Q: The target is a DUF1902 domain-containing protein from Pseudonocardiaceae: MNSTIAIMLQFDWGTGPFWVSVDGEIPYDCCPDEINEVVPLSDELIDAVAEWDERMQRTYNDDVPQDSGIQDPEEEARWKDEGRELARRLKAEVGADVRVEYAPLGGAVEIIEG

The starting antibody Fv, numbered sequentially along each chain, is: VH: QVQLQESGPGLVKPSETLSLTCTVSGGSVSSGSKSWGWIRQPPGKGLEWIGSIYYRGFTIYNPSLKSRVTISVDTSKNQFSLKMNSMTAADTAVYYCARIKKLYDYDSGNSISAYFGYWGQGTLVTVSS VL: QSALTQPPSVSGAPGQRVAISCTGSSADIGAGNLVHWYQQLPRTAPKLLIYGSSYRASGVPDRFSGSQSGTSASLVITGLQPEDEADYFCQSVDSLSKRAVFGTGTKVTVL

The two are predicted to dock like this:
């Protein structure tokens, strides 16, 4: 009852994309290679999250950082929607005992209920 | 208990390439969430970030040094490295390796930051004829 | 790459309070950027002191505290001790470039 795990899916360059909190402590980032040490996830989901993350990671523009990101607003919106669907898949795999959140790039945290 | 140890030459001639390694113990360099940085400090002066290597090899460099710097990971030796070309006397400094930690803060609107949680002891590199 | 601005030095007698400012642009601090602090004792490597603007690193005494408001952050040392004599550096990540930026450094002298 007192021990809780929360997982948030959130993109940022060079981090994540999983963010893990245990018992309300400050979240730490966790890569796809390591998330199974926290909760068991299918290889298919892990690979899908890794691919989703990599698509945005490679948009980093070191010469002109303000140009980083997906430039087409409709493509960016689709990428954000894919992240939300990945978070829903994550919730389905971890079940009721693990809180799942999604933080779309530039947006507020969303609690994912199923 | 992650520990970091820098190694490499203490003296480099002008125009040559500096090559430093950082040996990691008490943890793995290949852990995907772990990230590593290089920082330097000229004698009597402040800290200057050189560059960082993150998840899956994502690297970011100080723009003033970017043209001369490469950071890489060698998983077989549990090490990460700094190479810096075209050294000059202005590059004389203590060089530190460090482990980067990331922070998410709900209270500040979901801010993500990075800081240097563990540091090596530092190694002095002098650039001199 | 610009540095965060700190006073070059501050001083205080044992038991007194000193404060160190750290000022940057809105891209460095302010608009959600967090500030971290390091202590560097003479002839040693820097050591993490405060992270996330206000969290103390393991083993750091309660007399060290950090805060942030706007484009400015502050490290406060209360009950100043002789062993607190050191250089102190702030650091943030540039919100645009995601690059690390250190402050210019402050020498604390215990009188």
């Amino acid at each position: 009852m007192n021990s809780t795990i929360a997982i948030m899916l959130q993109f940022d360059w060079g981090t994540g994309p999983f963010w893990v909190s245990v018992d309300g402590e400050i979240p730490y980032d966790c890569c796809p290679d390591e998330i199974n040490e926290v909760v068991p996830l299918s290889d298919e989901l892990i690979d899908a999250v890794a691919e989703w993350d990599e698509r945005m990671q490679r948009t980093y523009n070191d010469d002109v950082p303000q140009d980083s990101g997906i430039q087409d607003p409709e493509e960016e919106a689709r990428w954000k929607d894919e992240g939300r669907e990945l978070a829903r898949r994550l919730k389905a795999e971890v079940g009721a005992d693990v809180r799942v959140e999604y933080a779309p790039l530039g947006g507020a945290v969303e609690i994912i209920e199923g | 208990q992650v520990q970091l140890q820098e190694s490499g030459p203490g003296l480099v001639k002008p125009s040559e390439t500096l090559s430093l390694t950082c040996t990691v113990s008490g943890g793995s360099v290949s852990s995907g969430s772990k990230s590593w940085g290089w920082i330097r400090q000229p004698p009597g002066k402040g800290l200057e970030w050189i560059g960082s290597i993150y998840y899956r090899g994502f690297t970011i460099y100080n723009p003033s040094l970017k043209s001369r710097v490469t950071i890489s990971v060698d998983t077989s030796k549990n090490q990460f490295s700094l190479k810096m070309n075209s050294m000059t006397a202005a590059d004389t400094a203590v060089y530190y390796c460090a482990r980067i930690k990331k922070l998410y803060d709900y209270d500040s609107g979901n801010s993500i930051s990075a800081y240097f949680g563990y540091w090596g002891q530092g190694t002095l590199v002098t650039v001199s004829s | 790459q610009s540095a965060l601005t700190q006073p070059p030095s501050v001083s205080g007698a044992p038991g007194q309070r000193v404060a160190i400012s750290c000022t940057g642009s809105s891209a460095d601090i302010g608009a959600g950027n967090l500030v971290h602090w390091y202590q560097q004792l003479p002839r040693t490597a820097p050591k993490l002191l405060i992270y996330g603007s206000s969290y103390r690193a393991s083993g750091v005494p309660d007399r060290f505290s950090g805060s942030q408001s706007g484009t400015s952050a502050s490290l406060v040392i209360t009950g100043l001790q002789p062993e607190d004599e050191a250089d102190y550096f702030c650091q943030s990540v540039d919100s645009l470039s995601k690059r690390a930026v250190f402050g210019t450094g402050t020498k604390v002298t215990v009188l």

A: All structures and binding changes discussed here are a computational model's predictions, not measurements.

Q: What happens with heavy S33Y and heavy Y55S together?

A: Predicted binding is much weaker. Heavy S33 hydrogen-bonds to target E34 and the C31 backbone, whereas tyrosine only rests against target C31 and P32. At heavy 55, serine gives up the ring's packing against target C31. Either loss could be responsible, and the parent sequence stays unchanged.

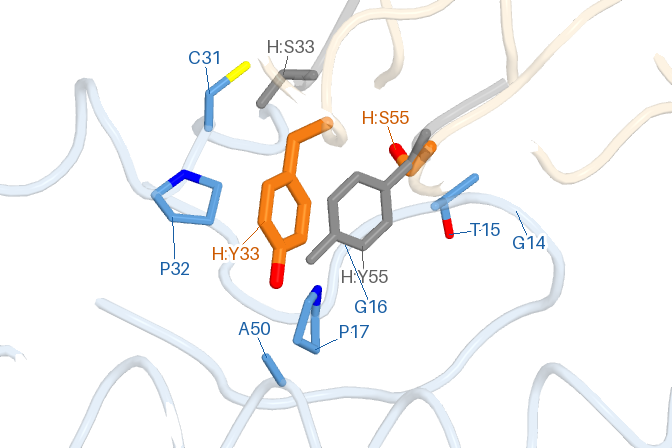
Heavy Y55S and S33Y, with old side chains gray, new ones orange, and target residues including G14, C31 and P32 blue. Only one of the repeated predictions is pictured each time, with dashes for its possible hydrogen bonds; the text follows the consensus of the predictions, so the two can differ.

Q: What about heavy K101D?

A: Predicted affinity is essentially unchanged. Neither lysine nor aspartate at this CDR-H3 position keeps contact with the target, which may be why reversing the charge is tolerated. The substitution is not kept.

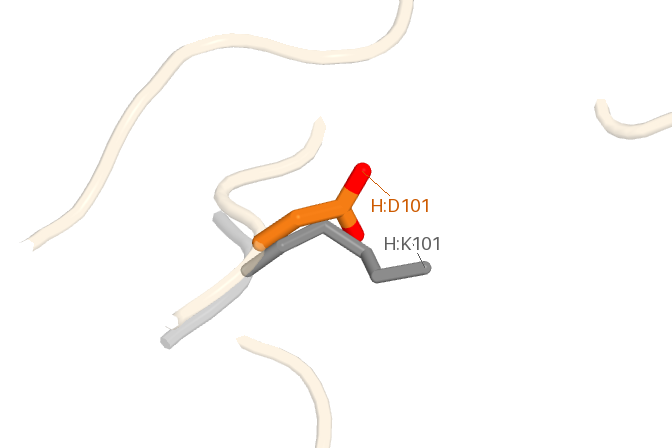
Heavy K101D, with no target residue near enough to show.

Q: And light R99A?

A: The calculation strongly disfavors it. This CDR-L3 arginine hydrogen-bonds to the backbone of target D62, which alanine's side chain cannot do. The antibody also shifts, separating heavy I60 from target Y60 and breaking the bond from heavy S33 to target E34. The arginine probably helps hold the overall orientation.

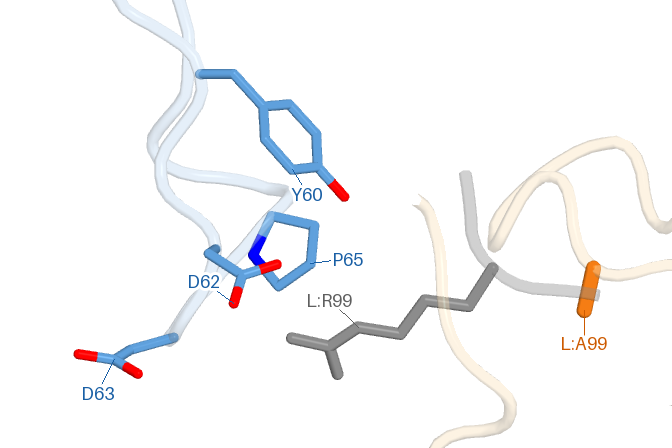
Light R99A beside target Y60, D62, D63 and P65.

Q: How does heavy N110D fare?

A: Predicted affinity decreases. The CDR-H3 asparagine only grazes target Q10, G107 and V109, and aspartate makes no lasting contact. Such faint interactions do little to explain the decline.

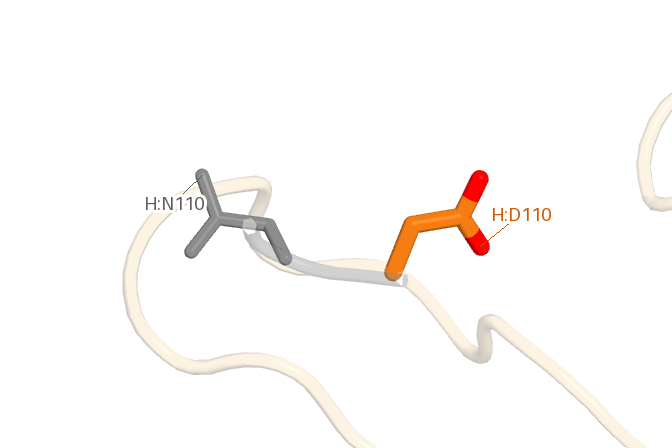
Heavy N110D, with the old binder overlaid on the new pose and no target residue close enough to draw.

Q: What does heavy I112R do?

A: Predicted binding stays about level, so isoleucine remains. It lies against target D12 and W19, while arginine forms a salt bridge with D12 but leaves W19. The backbone bond from heavy G32 to target E34 also disappears. The new charge pair may just offset these losses.

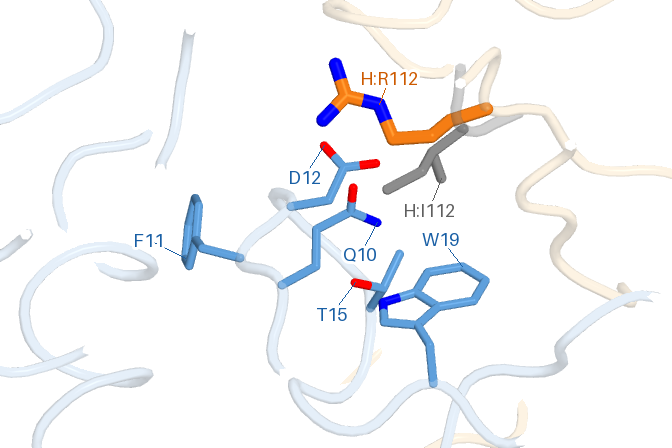
Heavy I112R among target residues including Q10, D12 and W19.

Q: What is the effect of heavy F58L?

A: Predicted binding is stronger, and this mutant becomes the parent sequence. In CDR-H2, phenylalanine packs against target W13, G14 and Y60, and leucine retains the aromatic partners. Heavy Y55 now reaches target Q57, and heavy K102 hydrogen-bonds to the target G14 backbone. A smaller hydrophobic side chain may let its neighbors settle closer.

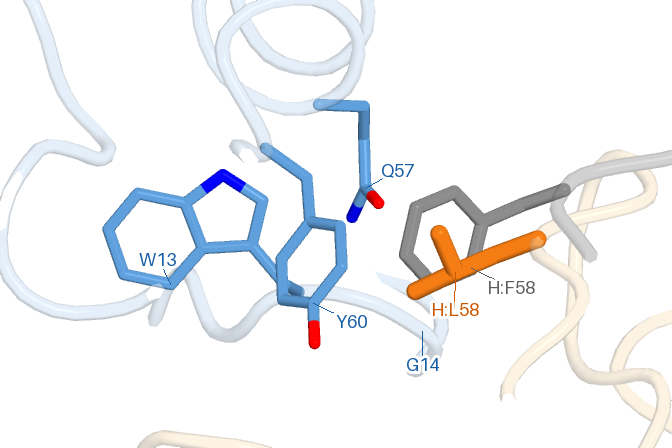
Heavy F58L with target W13, G14, Q57 and Y60.

Q: How about heavy R56W with heavy I112L?

A: This mutant is expected to be a much weaker binder. Tryptophan touches target E54 and Q57 but cannot replace arginine's salt bridge to E54. Leucine at heavy 112 merely brushes target D12, where isoleucine fits against Q10, D12 and W19. Both charge pairing and shape fit suffer, and their effects cannot be separated.

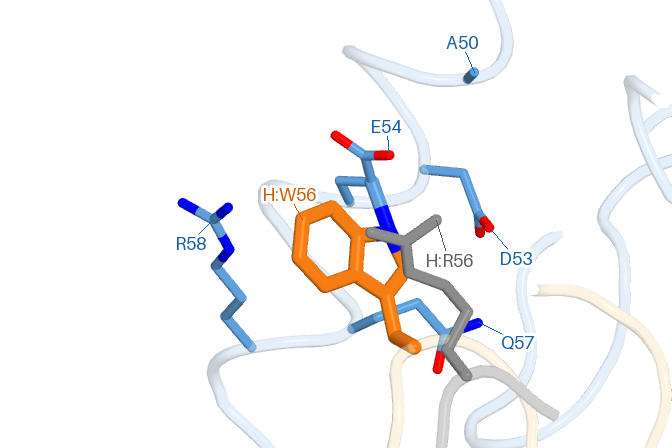
Heavy R56W near target residues including D53, E54 and Q57.

Q: What comes of pairing heavy Y55D with light Y51E?

A: The pair is disfavored by the calculation. Heavy Y55 covers target G14 through G16, C31 and Q57, and hydrogen-bonds to D53. Aspartate loses these contacts and sits near target D29, where like charges probably repel. In the light framework, glutamate also gives up Y51's packing against target I26.

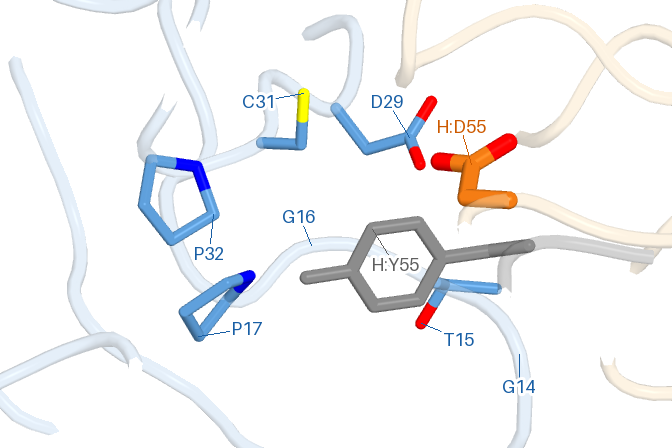
Heavy Y55D with target residues including G14, T15, D29 and C31.

Q: And heavy L58Q together with heavy Y104G?

A: Predicted affinity decreases sharply. Heavy Y104 nestles against target M8, Q10, W19 and P27, and glycine has no side chain to fill that space. Glutamine at heavy 58 keeps target Y60 and bonds to the G14 backbone, but loses W13. Reduced hydrophobic packing at either site is a plausible cause.

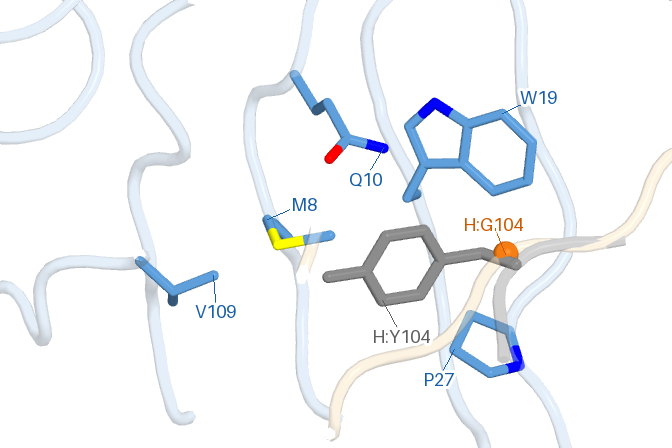
Heavy Y104G facing target M8, Q10, W19, P27 and V109.

Q: What happens when heavy L58F accompanies light L96A?

A: By the model, this mutant is far less likely to bind. Alanine loses light L96's packing against target P65 and Q66. The antibody repositions, and heavy 58 leaves target W13 and Y60. Since phenylalanine reaches both in the starting design, which differs only at light 96, that leucine probably helps steady the arrangement.

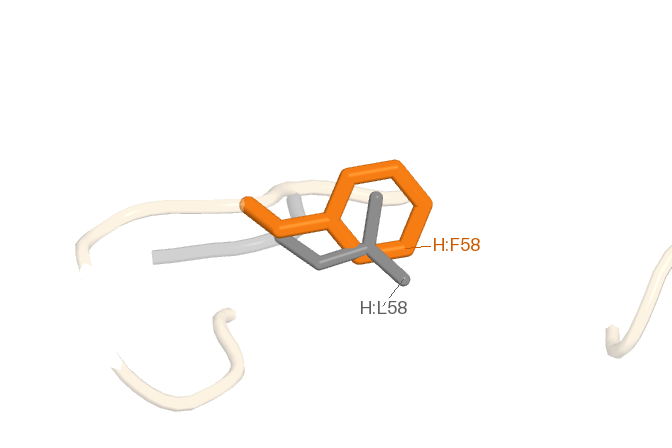
Heavy L58F, with the old binder superimposed on the new pose and no target residue within drawing range.

Q: What about heavy R56W with light L96R?

A: Predicted binding is far weaker. Tryptophan trades the salt bridge to target E54 for contact with Q57, while arginine at light 96 fails to hold target P65 and Q66. The binding orientation changes, and heavy Y55 loses its bond to target D53. Either substitution could drive this.

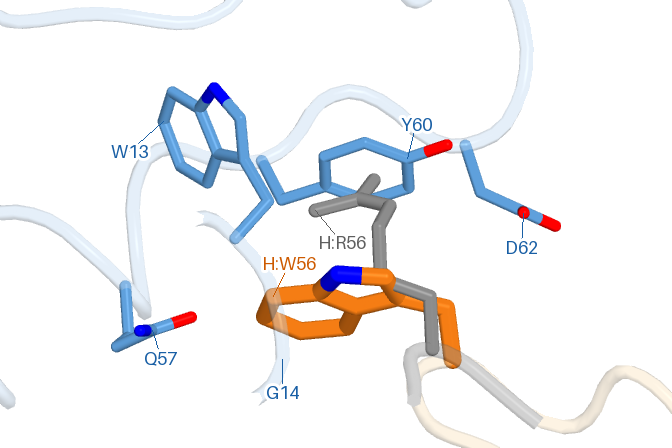
Heavy R56W near target W13, Q57 and Y60, with the old binder overlaid on the new pose.

Q: How do heavy S31Y and light Y55V fare?

A: The model expects a weaker binder. Heavy S31's hydrogen bond to target E34 gives way to tyrosine packing against target P32, D33 and A50. Light 55 moves from target I26 to E25 as the antibody shifts. The new contacts apparently do not make up for the old ones.

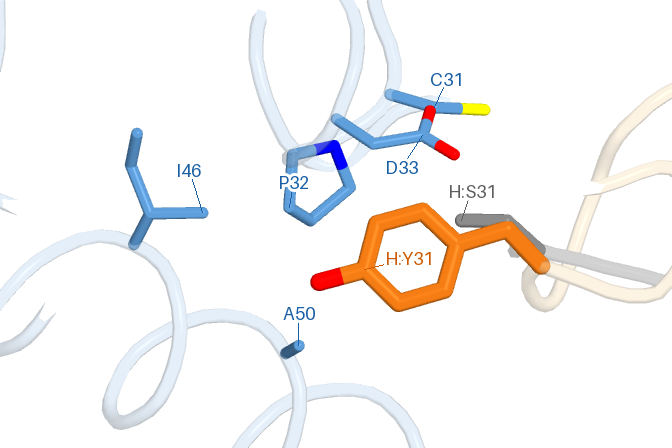
Heavy S31Y near target P32, D33 and A50, with the old binder placed on the new pose.

Q: And heavy R56M plus heavy I60D?

A: There is a large decrease in predicted affinity. Heavy 56 loses its salt bridge to target E54, heavy 60 loses its packing against target Y60, and neither new residue stays in contact in the rearranged complex. Plausibly, neutral methionine suits the acidic helix poorly, and aspartate is a poor partner for an aromatic ring.

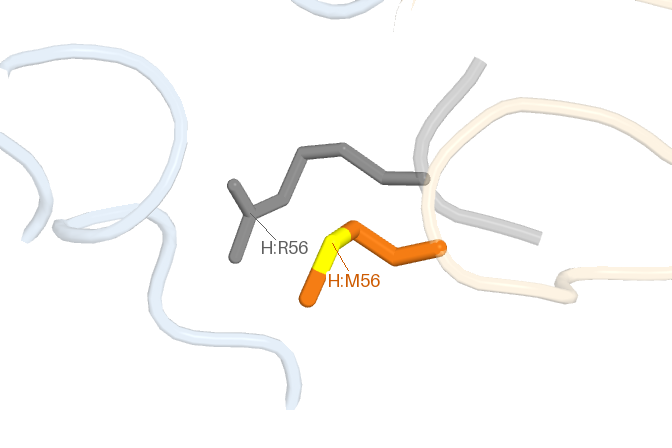
Heavy R56M, with the old binder aligned to the new pose and no target residue near enough to show.

Q: What do heavy D105V and heavy S108R do?

A: Predicted affinity increases, and both enter the parent sequence. Neither CDR-H3 position holds a target contact before or after. Elsewhere, heavy Y106 gains packing against target E101, and light R99 gains a salt bridge to target D62. A change in loop shape or a more positive charge near this acidic target might help, but direct contacts give no explanation.

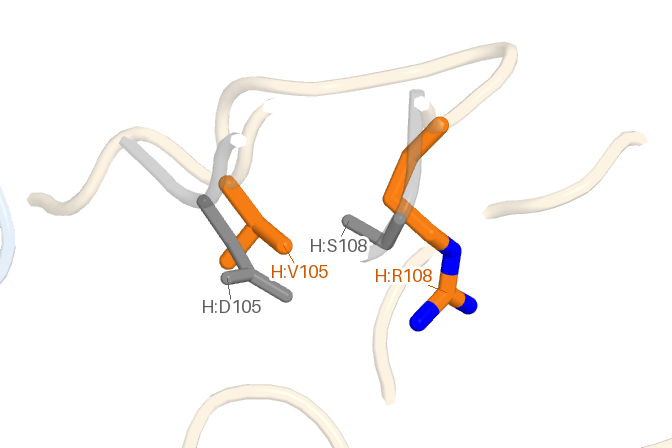
Heavy D105V and S108R, with no target residue close enough to draw.

Q: What follows from heavy K101Q with heavy R108S?

A: The calculation has no clear preference, so the parent sequence stands. Neither the old nor the new residues engage the target steadily. Restoring serine at little cost hints that heavy V105 matters more than R108, though the accompanying substitution leaves this uncertain.

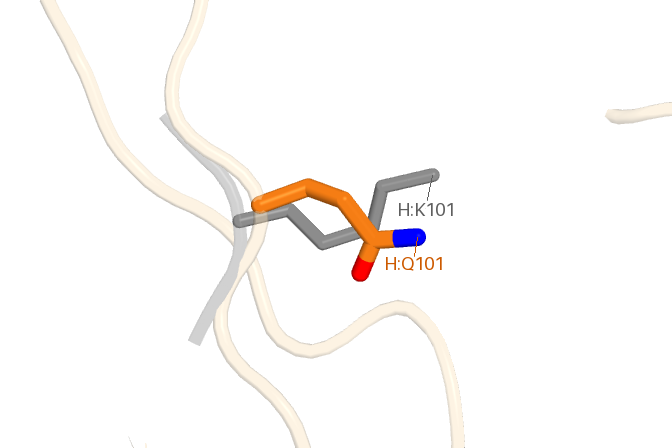
Heavy K101Q, with no target residue within drawing range.

Q: How about heavy Y55N with heavy L103I?

A: The calculation favors this mutant, and both substitutions are carried forward. Asparagine gives up tyrosine's bond to target D53 and some packing, but stays against target G14, T15 and C31, hydrogen-bonds to D29, and pairs backbone to backbone with G14. At heavy 103, isoleucine packs against target I26, which leucine only skims. Either change could supply the gain.

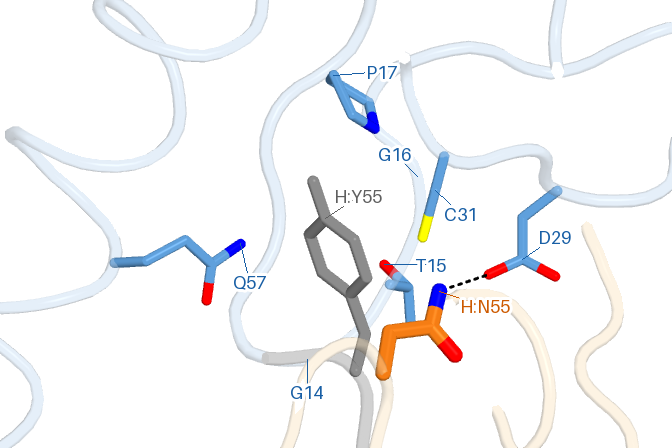
Heavy Y55N among target residues including G14, T15, D29 and C31.

Q: What happens with heavy N55Y and light V93Y?

A: Predicted affinity hardly moves, and neither is kept. Tyrosine at heavy 55 preserves the backbone bond to target G14, bonds to D53 instead of D29, and adds packing against G16 and Q57. Light 93 has no persistent contact either way. This suggests that both residues suit heavy 55 and that heavy L103I contributes to the earlier gain, though no mutant isolates it.

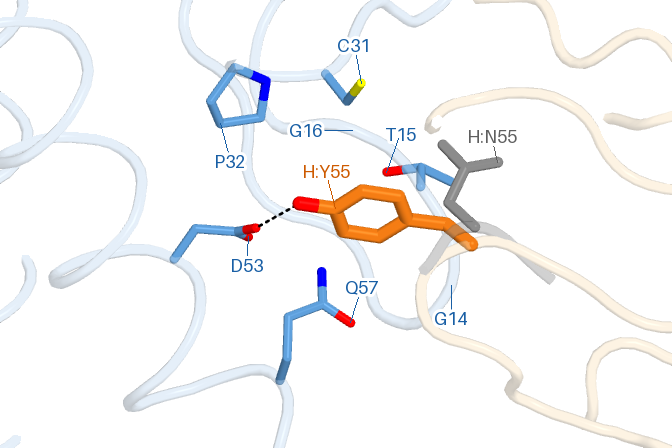
Heavy N55Y with target residues including G14, C31, D53 and Q57.

Q: Which design comes out best overall?

A: It carries heavy F58L, D105V, S108R, Y55N and L103I, with the light chain unchanged. Its predicted binding is much stronger than the starting design's, and its interface is modelled with confidence.

Its sequence is: VH: QVQLQESGPGLVKPSETLSLTCTVSGGSVSSGSKSWGWIRQPPGKGLEWIGSIYNRGLTIYNPSLKSRVTISVDTSKNQFSLKMNSMTAADTAVYYCARIKKIYVYDRGNSISAYFGYWGQGTLVTVSS VL: QSALTQPPSVSGAPGQRVAISCTGSSADIGAGNLVHWYQQLPRTAPKLLIYGSSYRASGVPDRFSGSQSGTSASLVITGLQPEDEADYFCQSVDSLSKRAVFGTGTKVTVL

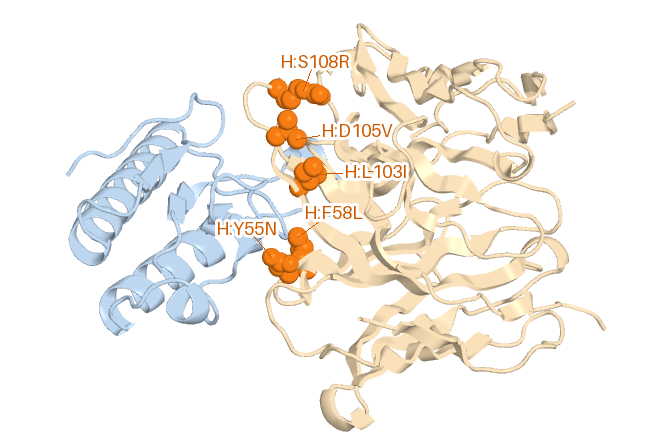
The whole final complex, with the target pale blue, the binder pale orange, and side chains that differ from the start as orange spheres.

Q: What does this target want from a binder?

A: The predictions favor positive side chains facing its acidic residues: heavy R56 by target D53 and E54, heavy K102 by target D29, light K98 by target D12, and heavy K66 and light R99 by target D62. The case for those lysines rests on contacts alone.

They also favor well-fitted hydrophobic groups: heavy L58 and I60 around target Y60, heavy Y104 and I112 against target W19, heavy I103 on target I26, and light L96 on target P65. Small hydrogen-bonding residues at heavy 31 and 33 appear to suit target E34, while heavy 55 accepts asparagine or tyrosine, each able to both pack and hydrogen-bond.

Much of the evidence comes from paired substitutions, but the predictions argue against removing the arginines at heavy 56 and light 99, enlarging the serines at heavy 31 and 33, trimming heavy Y104 or light L96, and placing aspartate at heavy 55, 60 or 110.